The starting design is a helical minibinder of 92 residues that lies across the β-sheet of its target, a YlxP-like protein. Nothing here is measured in a lab: every structure and outcome is a computer prediction.

Target sequence: MWIGWIEFDLLMGDVHSLKQKRSLVRPVVAELRRKFPVSAAEVGHLDLHRRALVGASVVAADRAHVVDVLDEIERLVAFRPEFELLSAHRDMLRSDEE

Starting design: MSLLEKLKDLVKEIEEEGKDKKEAKGAIKLFIKRTAELLDELSKAPEGDDVDKVLLLFFQLHRRFIKKARAGKIKTKQDLIDLYNEAFEENQ

Here is the predicted structure of the unmutated complex.
Amino acid sequence: MWIGWIEFDLLMGDVHSLKQKRSLVRPVVAELRRKFPVSAAEVGHLDLHRRALVGASVVAADRAHVVDVLDEIERLVAFRPEFELLSAHRDMLRSDEE
Amino acid sequence: MSLLEKLKDLVKEIEEEGKDKKEAKGAIKLFIKRTAELLDELSKAPEGDDVDKVLLLFFQLHRRFIKKARAGKIKTKQDLIDLYNEAFEENQ
């Protein structure tokens, strides 16, 4: 069984309040939860108006499935016009399960 | 039982796994299995502040687990319990 995570550093233009930021970030997090069997949340830069860290984690039976899910998540986030994707970092590990 | 209570109960399950054995292998298997089951429940849960807190905690647990496992720092059952408590305290 494999565990993987991905974290996105996102920049938003023309955002001047935390309320406005949340209106952009919350729909993306909700979409990730709906489309994928993932734990997704805003995980950093919570007090910044124009920045967000968004994280997602997944557990799957094989490595290829984890990679496919993380790739689809990255595509979904990267295609959002309201965000500039500054970086995406991911990692994954196989459990010692038989 | 709430999702948060299920997550707290996992610490007790880890402590009891293998009872007198200190090695992490069985506890890691339990941790992965139970977090996968809880993640499946979370994907079906209605949106709300309590669900958001558990989702953040799950992300932190998985990220911390992989980071420490790659560094060879999860050798005993206690190492996994410590990882859990650190993530839980940080997200209160």

The binder's third helix supplies most of the contacts. Its F59 sits among target W5, E7, V43, G55 and A56, its L55 against target S39 and A41, its L56 against target V43, and its I66 against target W5 and L93. Binder R63 and R70 form salt bridges with target E7 and D91, respectively. From the binder's second helix, I32 meets target S95 and L39 meets target V59.

## Design 1: D52L

D52L is computed to be strongly unfavorable, so the starting design remains the incumbent. Binder D52, on helix 3, has no stable partner on the target, yet with leucine there the complex cannot be placed reliably. The contacts do not explain this, though a negative charge may suit the arginines of the nearby target helix.

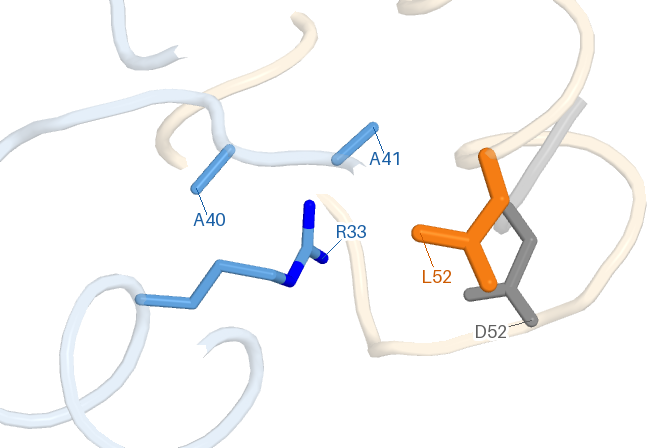
D52L is shown with the old side chain in gray, the new one in orange, and target R33, A40 and A41 in blue. Each close-up shows one of several predicted models, with close polar atoms joined by dashes; some don't hold up in repeat predictions, and the text doesn't count them.

## Design 2: R63A

The prediction for R63A is unfavorable, and the edit is dropped. In the incumbent, this helix 3 arginine pairs with E7 on a target strand. Alanine has neither the reach nor the charge to do so, and the binder's placement becomes uncertain. Losing the salt bridge is the likely cost.

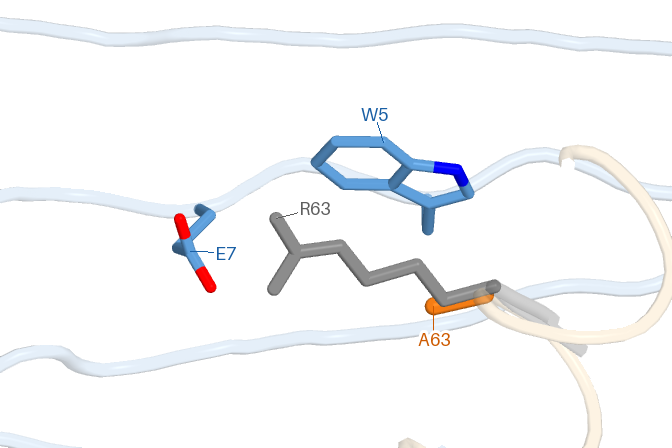
Binder edit R63A is shown beside target W5 and E7.

## Design 3: E47D

E47D comes out about neutral and is not carried forward. The glutamate, in a binder loop, makes no lasting contact with the target. The shorter aspartate forms a salt bridge with target R33, and binder K29 comes against target E98. Exposed charge pairs often add little because water competes for both partners, which may apply here.

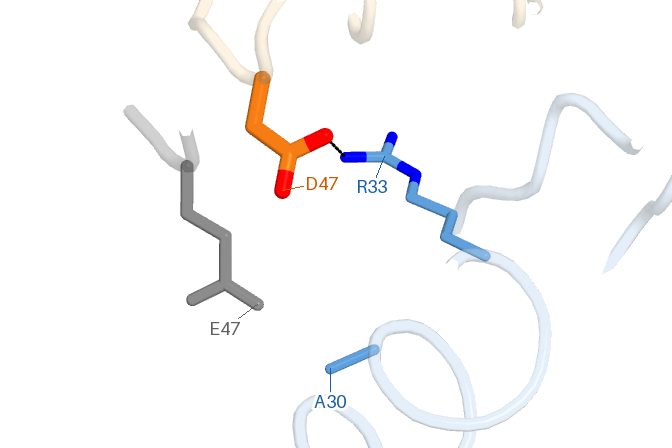
Binder edit E47D appears with target A30 and R33.

## Design 4: S43Q

S43Q is computed to be favorable and becomes the incumbent. The serine on binder helix 2 only grazes target P37. Glutamine reaches farther, hydrogen bonding to the backbone of target R33 and F36 while resting against P37 and V38. A target helix gives way to a loop here, and helix ends tend to leave backbone carbonyls free, so the amide probably supplies a donor they can use.

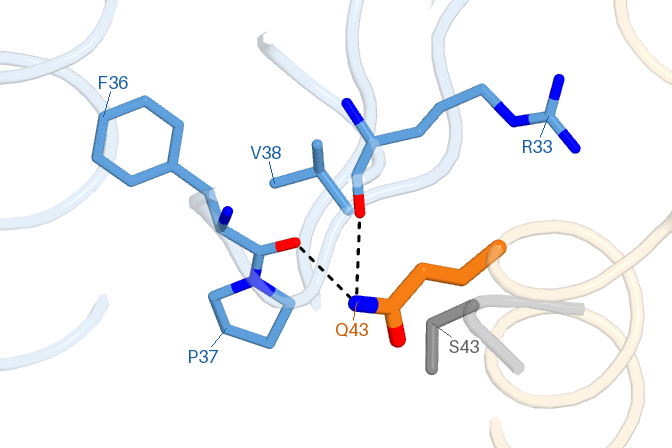
Target R33, F36, P37 and V38 are drawn around binder edit S43Q.

## Design 5: F59M

With F59M the prediction is strongly unfavorable, and the incumbent stands. The phenylalanine on binder helix 3 covers target W5, E7, V43, G55 and A56, whereas the methionine variant has no dependable bound arrangement. Target G55 has no side chain and presumably leaves a hollow in the sheet, which a broad, rigid ring fills better than a slender, flexible chain.

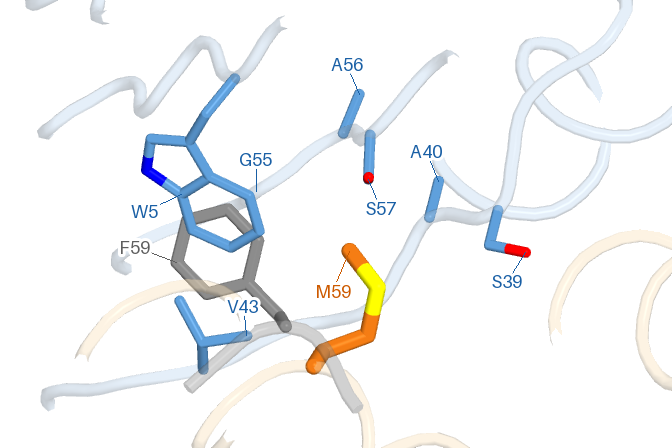
Binder edit F59M is shown among target residues including W5, V43, G55 and A56.

## Design 6: L39W

L39W is computed to be highly unfavorable and is set aside. In the incumbent, this helix 2 leucine lies against target V38, S39, S57 and V58. Tryptophan touches only the target loop, at P37, V38 and S39. Binder A36 also loses target V59, and binder Q43 loses both backbone hydrogen bonds, suggesting that the bulky ring pushes the helix out of position.

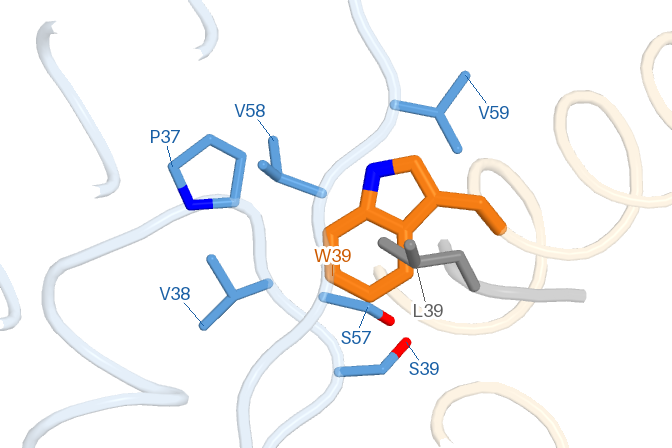
Binder edit L39W appears with target P37 to S39 and S57 to V59.

## Design 7: A36L

A36L gives an unfavorable prediction, so alanine stays. That alanine, on binder helix 2, rests on target V59. Leucine keeps this contact and adds target M1, so the contacts alone do not account for the result. The helix may sit too close to the sheet here to take a larger side chain comfortably.

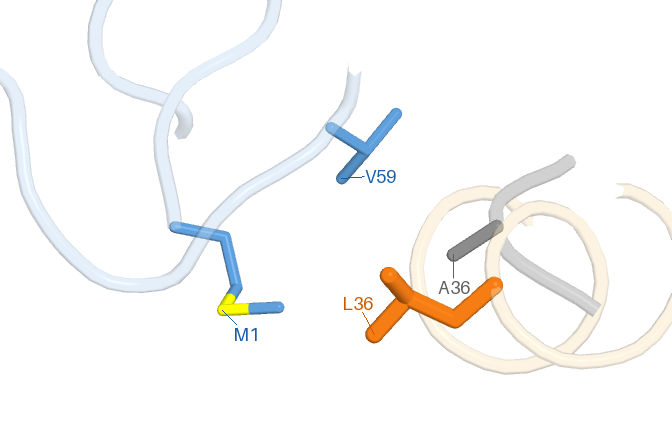
Target M1 and V59 are drawn beside binder edit A36L.

## Design 8: Q43V

Q43V is computed to be unfavorable, and glutamine is retained. Valine still touches target P37, but gives up target V38 and the hydrogen bonds to the backbone of R33 and F36. A new bond from the backbone of binder L55 to target S39 apparently does not compensate. This supports the idea that glutamine's length and amide matter.

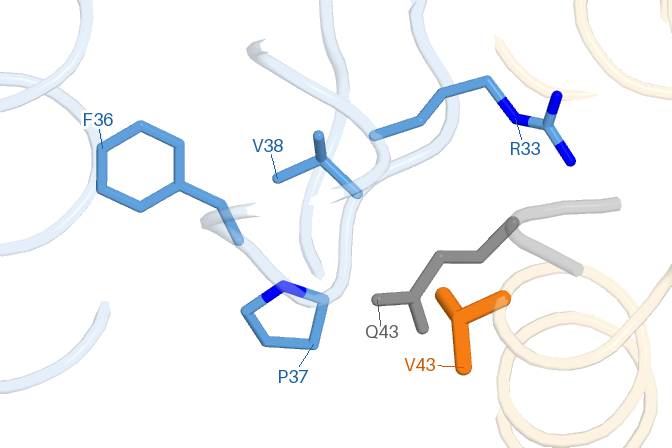
Binder edit Q43V is shown with target R33, F36, P37 and V38.

## Design 9: L42D

The computed effect of L42D is strongly unfavorable, leaving the incumbent unchanged. Binder L42, on helix 2, hydrogen bonds to target R33 through its backbone, and the aspartate variant cannot be docked with any certainty. Aspartate could make the same bond, so the cause probably lies elsewhere, perhaps in lost hydrophobic packing or a less stable helix.

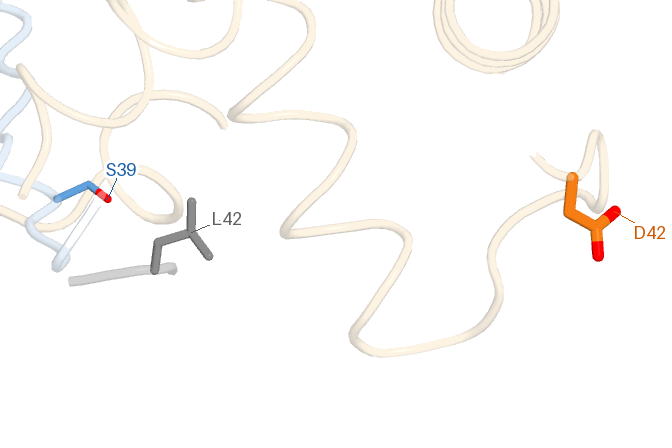
The L42D variant is laid onto the incumbent's pose, with target S39 drawn.

## Design 10: L39E

L39E is unfavorable by a wide margin in the prediction and is discarded. The binder leucine's packing against target V38, S39, S57 and V58 gives way to hydrogen bonds with the backbone and side chain of target S39. Binder Q43 trades its bonds to target R33 and F36 for one to the V38 backbone. The new polar contacts seem a poor return for placing a charge in a packed site and shifting the glutamine.

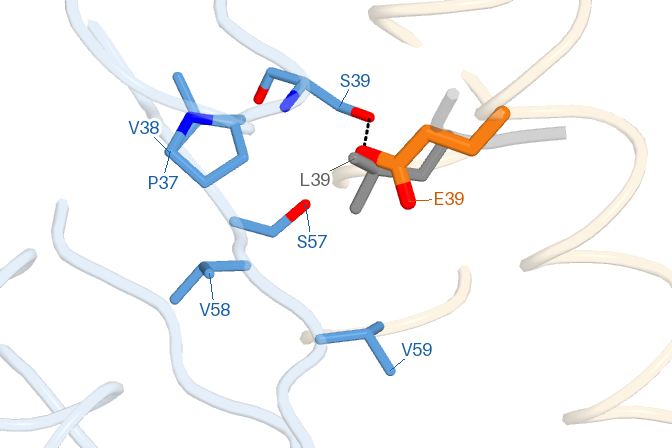
Binder edit L39E is shown with target P37 to S39 and S57 to V59.

## Design 11: H62K

H62K is computed to be very unfavorable and is not kept. The histidine on binder helix 3 lies against target I3 and S57 and hydrogen bonds to that serine. With lysine, no trustworthy complex emerges. A compact ring that both packs and bonds likely suits this part of the sheet better than a long, charged chain.

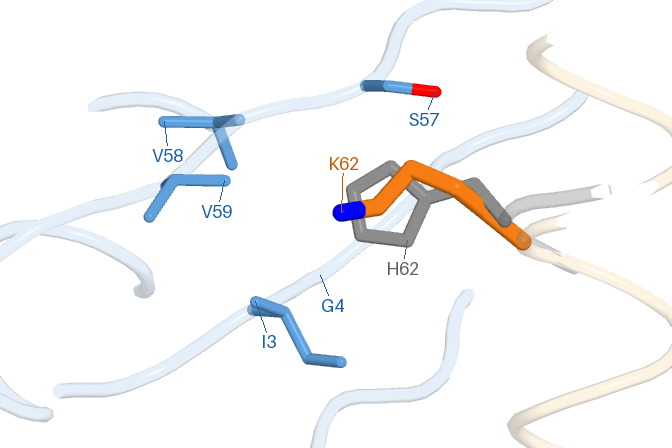
The H62K variant is overlaid on the incumbent's pose, beside target I3, G4 and S57 to V59.

## Design 12: D49A

For D49A the outcome is unfavorable, and the incumbent holds. The aspartate, early in binder helix 3, only brushes target R26. Alanine has no lasting contact, although the backbone of binder L55 gains a hydrogen bond to target S39. The aspartate may attract the arginine from a distance or stabilize the first turn of its own helix.

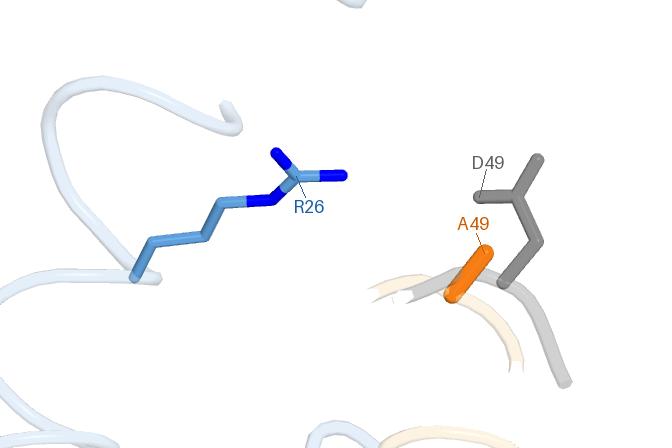
Binder edit D49A appears next to target R26.

## Design 13: F58I

F58I is computed to be strongly favorable, making S43Q+F58I the incumbent. Phenylalanine at this helix 3 position touches target S39 and S57, while isoleucine touches only S39. Elsewhere, binder Q43 gains a hydrogen bond to the backbone of target R34, and binder I32 loses target I3. The smaller side chain may let the helices settle better, but the contacts do not clearly explain so large a gain.

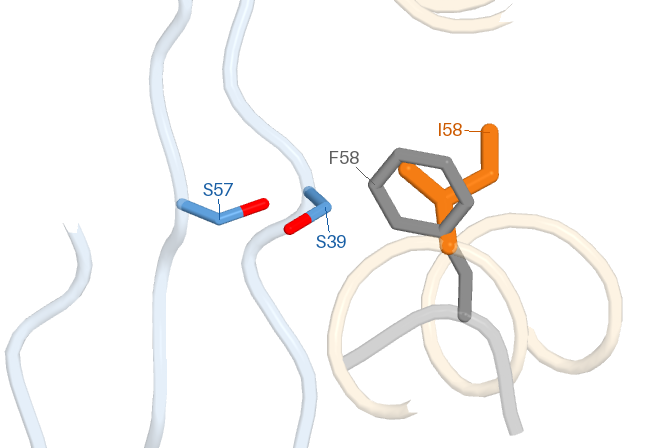
Target S39 and S57 are drawn with binder edit F58I.

## Design 14: L39I

L39I leaves the prediction essentially unchanged, so leucine stays. Binder L39 now rests on target V38 and S39. Isoleucine keeps both and adds target P37, which binder Q43 ceases to touch. Taken with the tryptophan and glutamate variants, this suggests that the site needs a medium-sized hydrophobic residue and tolerates different branching.

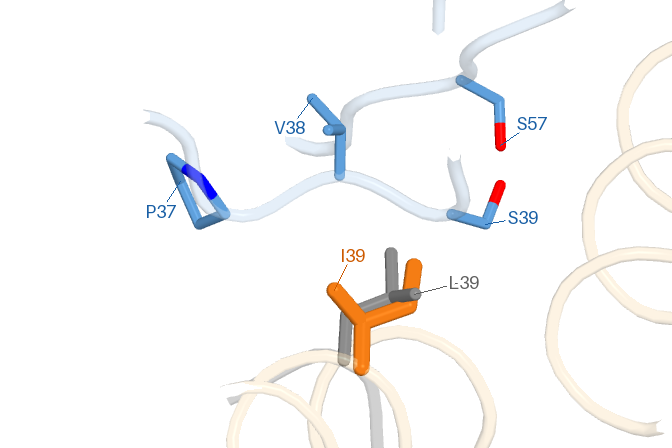
Binder edit L39I is shown with target P37, V38, S39 and S57.

## Design 15: D40A

D40A is computed to be roughly neutral and is not adopted. Aspartate and alanine alike make only glancing contact with target P37 from binder helix 2. The position seems to lie at the rim of the interface, where its charge contributes little.

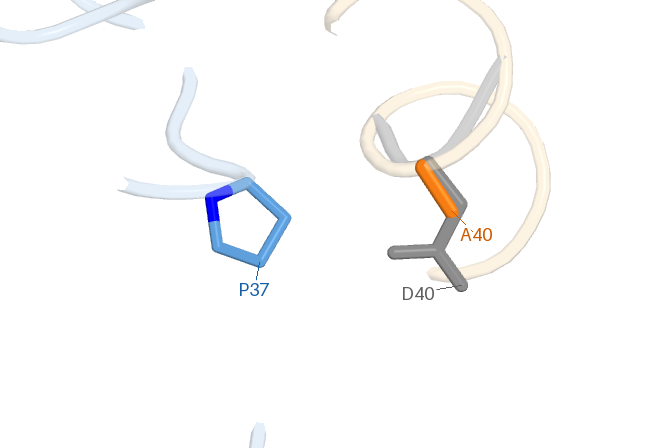
Binder edit D40A appears beside target P37.

## Design 16: Q43E

Q43E has a strongly unfavorable computed effect, and the incumbent is kept. Binder Q43 hydrogen bonds to the backbone of target R34 and lies against P37, whereas glutamate holds no stable contact. Binder I32 also loses target V59, and binder L39 loses target V38. Glutamate is nearly the same shape but cannot donate a hydrogen bond to a carbonyl, which points to the amide as the important feature.

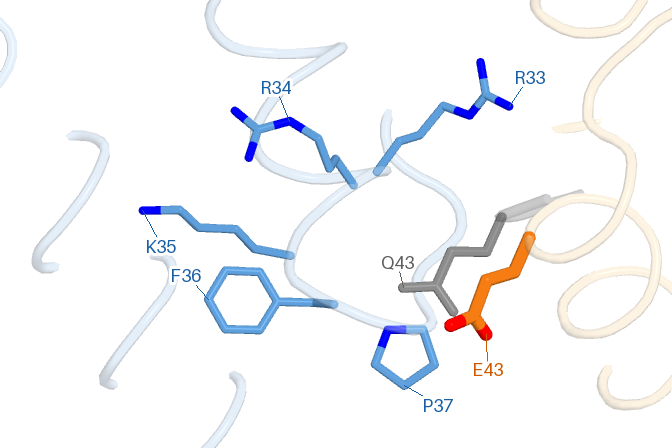
Target R33 through P37 are drawn around binder edit Q43E.

## Design 17: L55G

L55G is computed to be favorable and joins the incumbent. The leucine on binder helix 3 presses against target R33 and S39, while glycine only skims target S39, A40 and A41. Binder L39, L42 and Q43 gain packing with target P37, R33 and R34, respectively, while binder I32, I66 and R70 lose packing with target V59, W5 and D91. Removing the side chain may let the end of helix 2 approach more closely, outweighing glycine's usual cost in a helix.

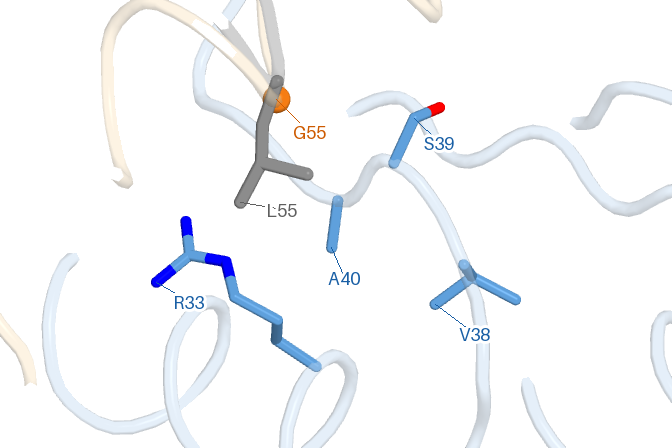
Binder edit L55G is shown with target R33, V38, S39 and A40.

## The resulting design

The best design overall is S43Q+F58I+L55G, computed to be far more favorable than the start, with a confidently predicted interface.

Final sequence: MSLLEKLKDLVKEIEEEGKDKKEAKGAIKLFIKRTAELLDELQKAPEGDDVDKVGLLIFQLHRRFIKKARAGKIKTKQDLIDLYNEAFEENQ

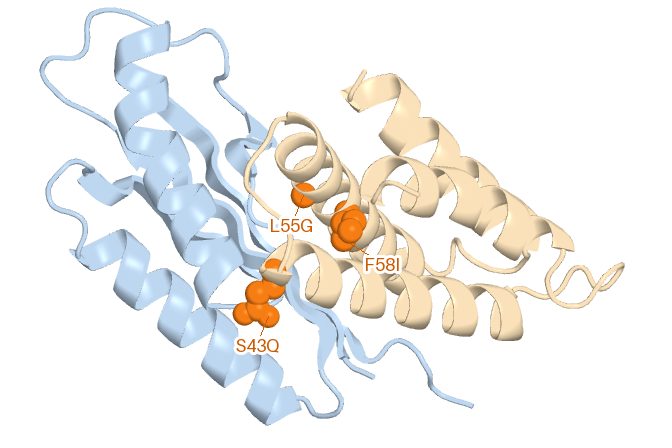
The whole final complex is shown with the target in pale blue, the binder in pale orange, and the side chains that differ from the start as orange spheres.

## What this target wants

Over the target's sheet, the predictions favor an aromatic ring at binder position 59, against target W5, V43, G55 and A56. Alongside it they favor binder H62 bonded to target S57 and binder R63 paired with target E7. Binder I32, F65, I66 and R70 extend the interface around target I3 and D91 to S95, although no edit tests them.

At the target's helix and following loop, the predictions favor glutamine at binder position 43 for backbone hydrogen bonding, leucine or isoleucine at 39, and leucine at 42. The binder's acidic D49 and D52 are worth keeping too: in the final model, D52 forms salt bridges with target R26 and R33.

Less bulk is preferred at several binder positions: alanine over leucine at 36, glycine over leucine at 55, and isoleucine over phenylalanine at 58. The predictions argue against a large ring at binder position 39, a negative charge at 39, 42 or 43, and flexible chains in place of the rings at 59 and 62.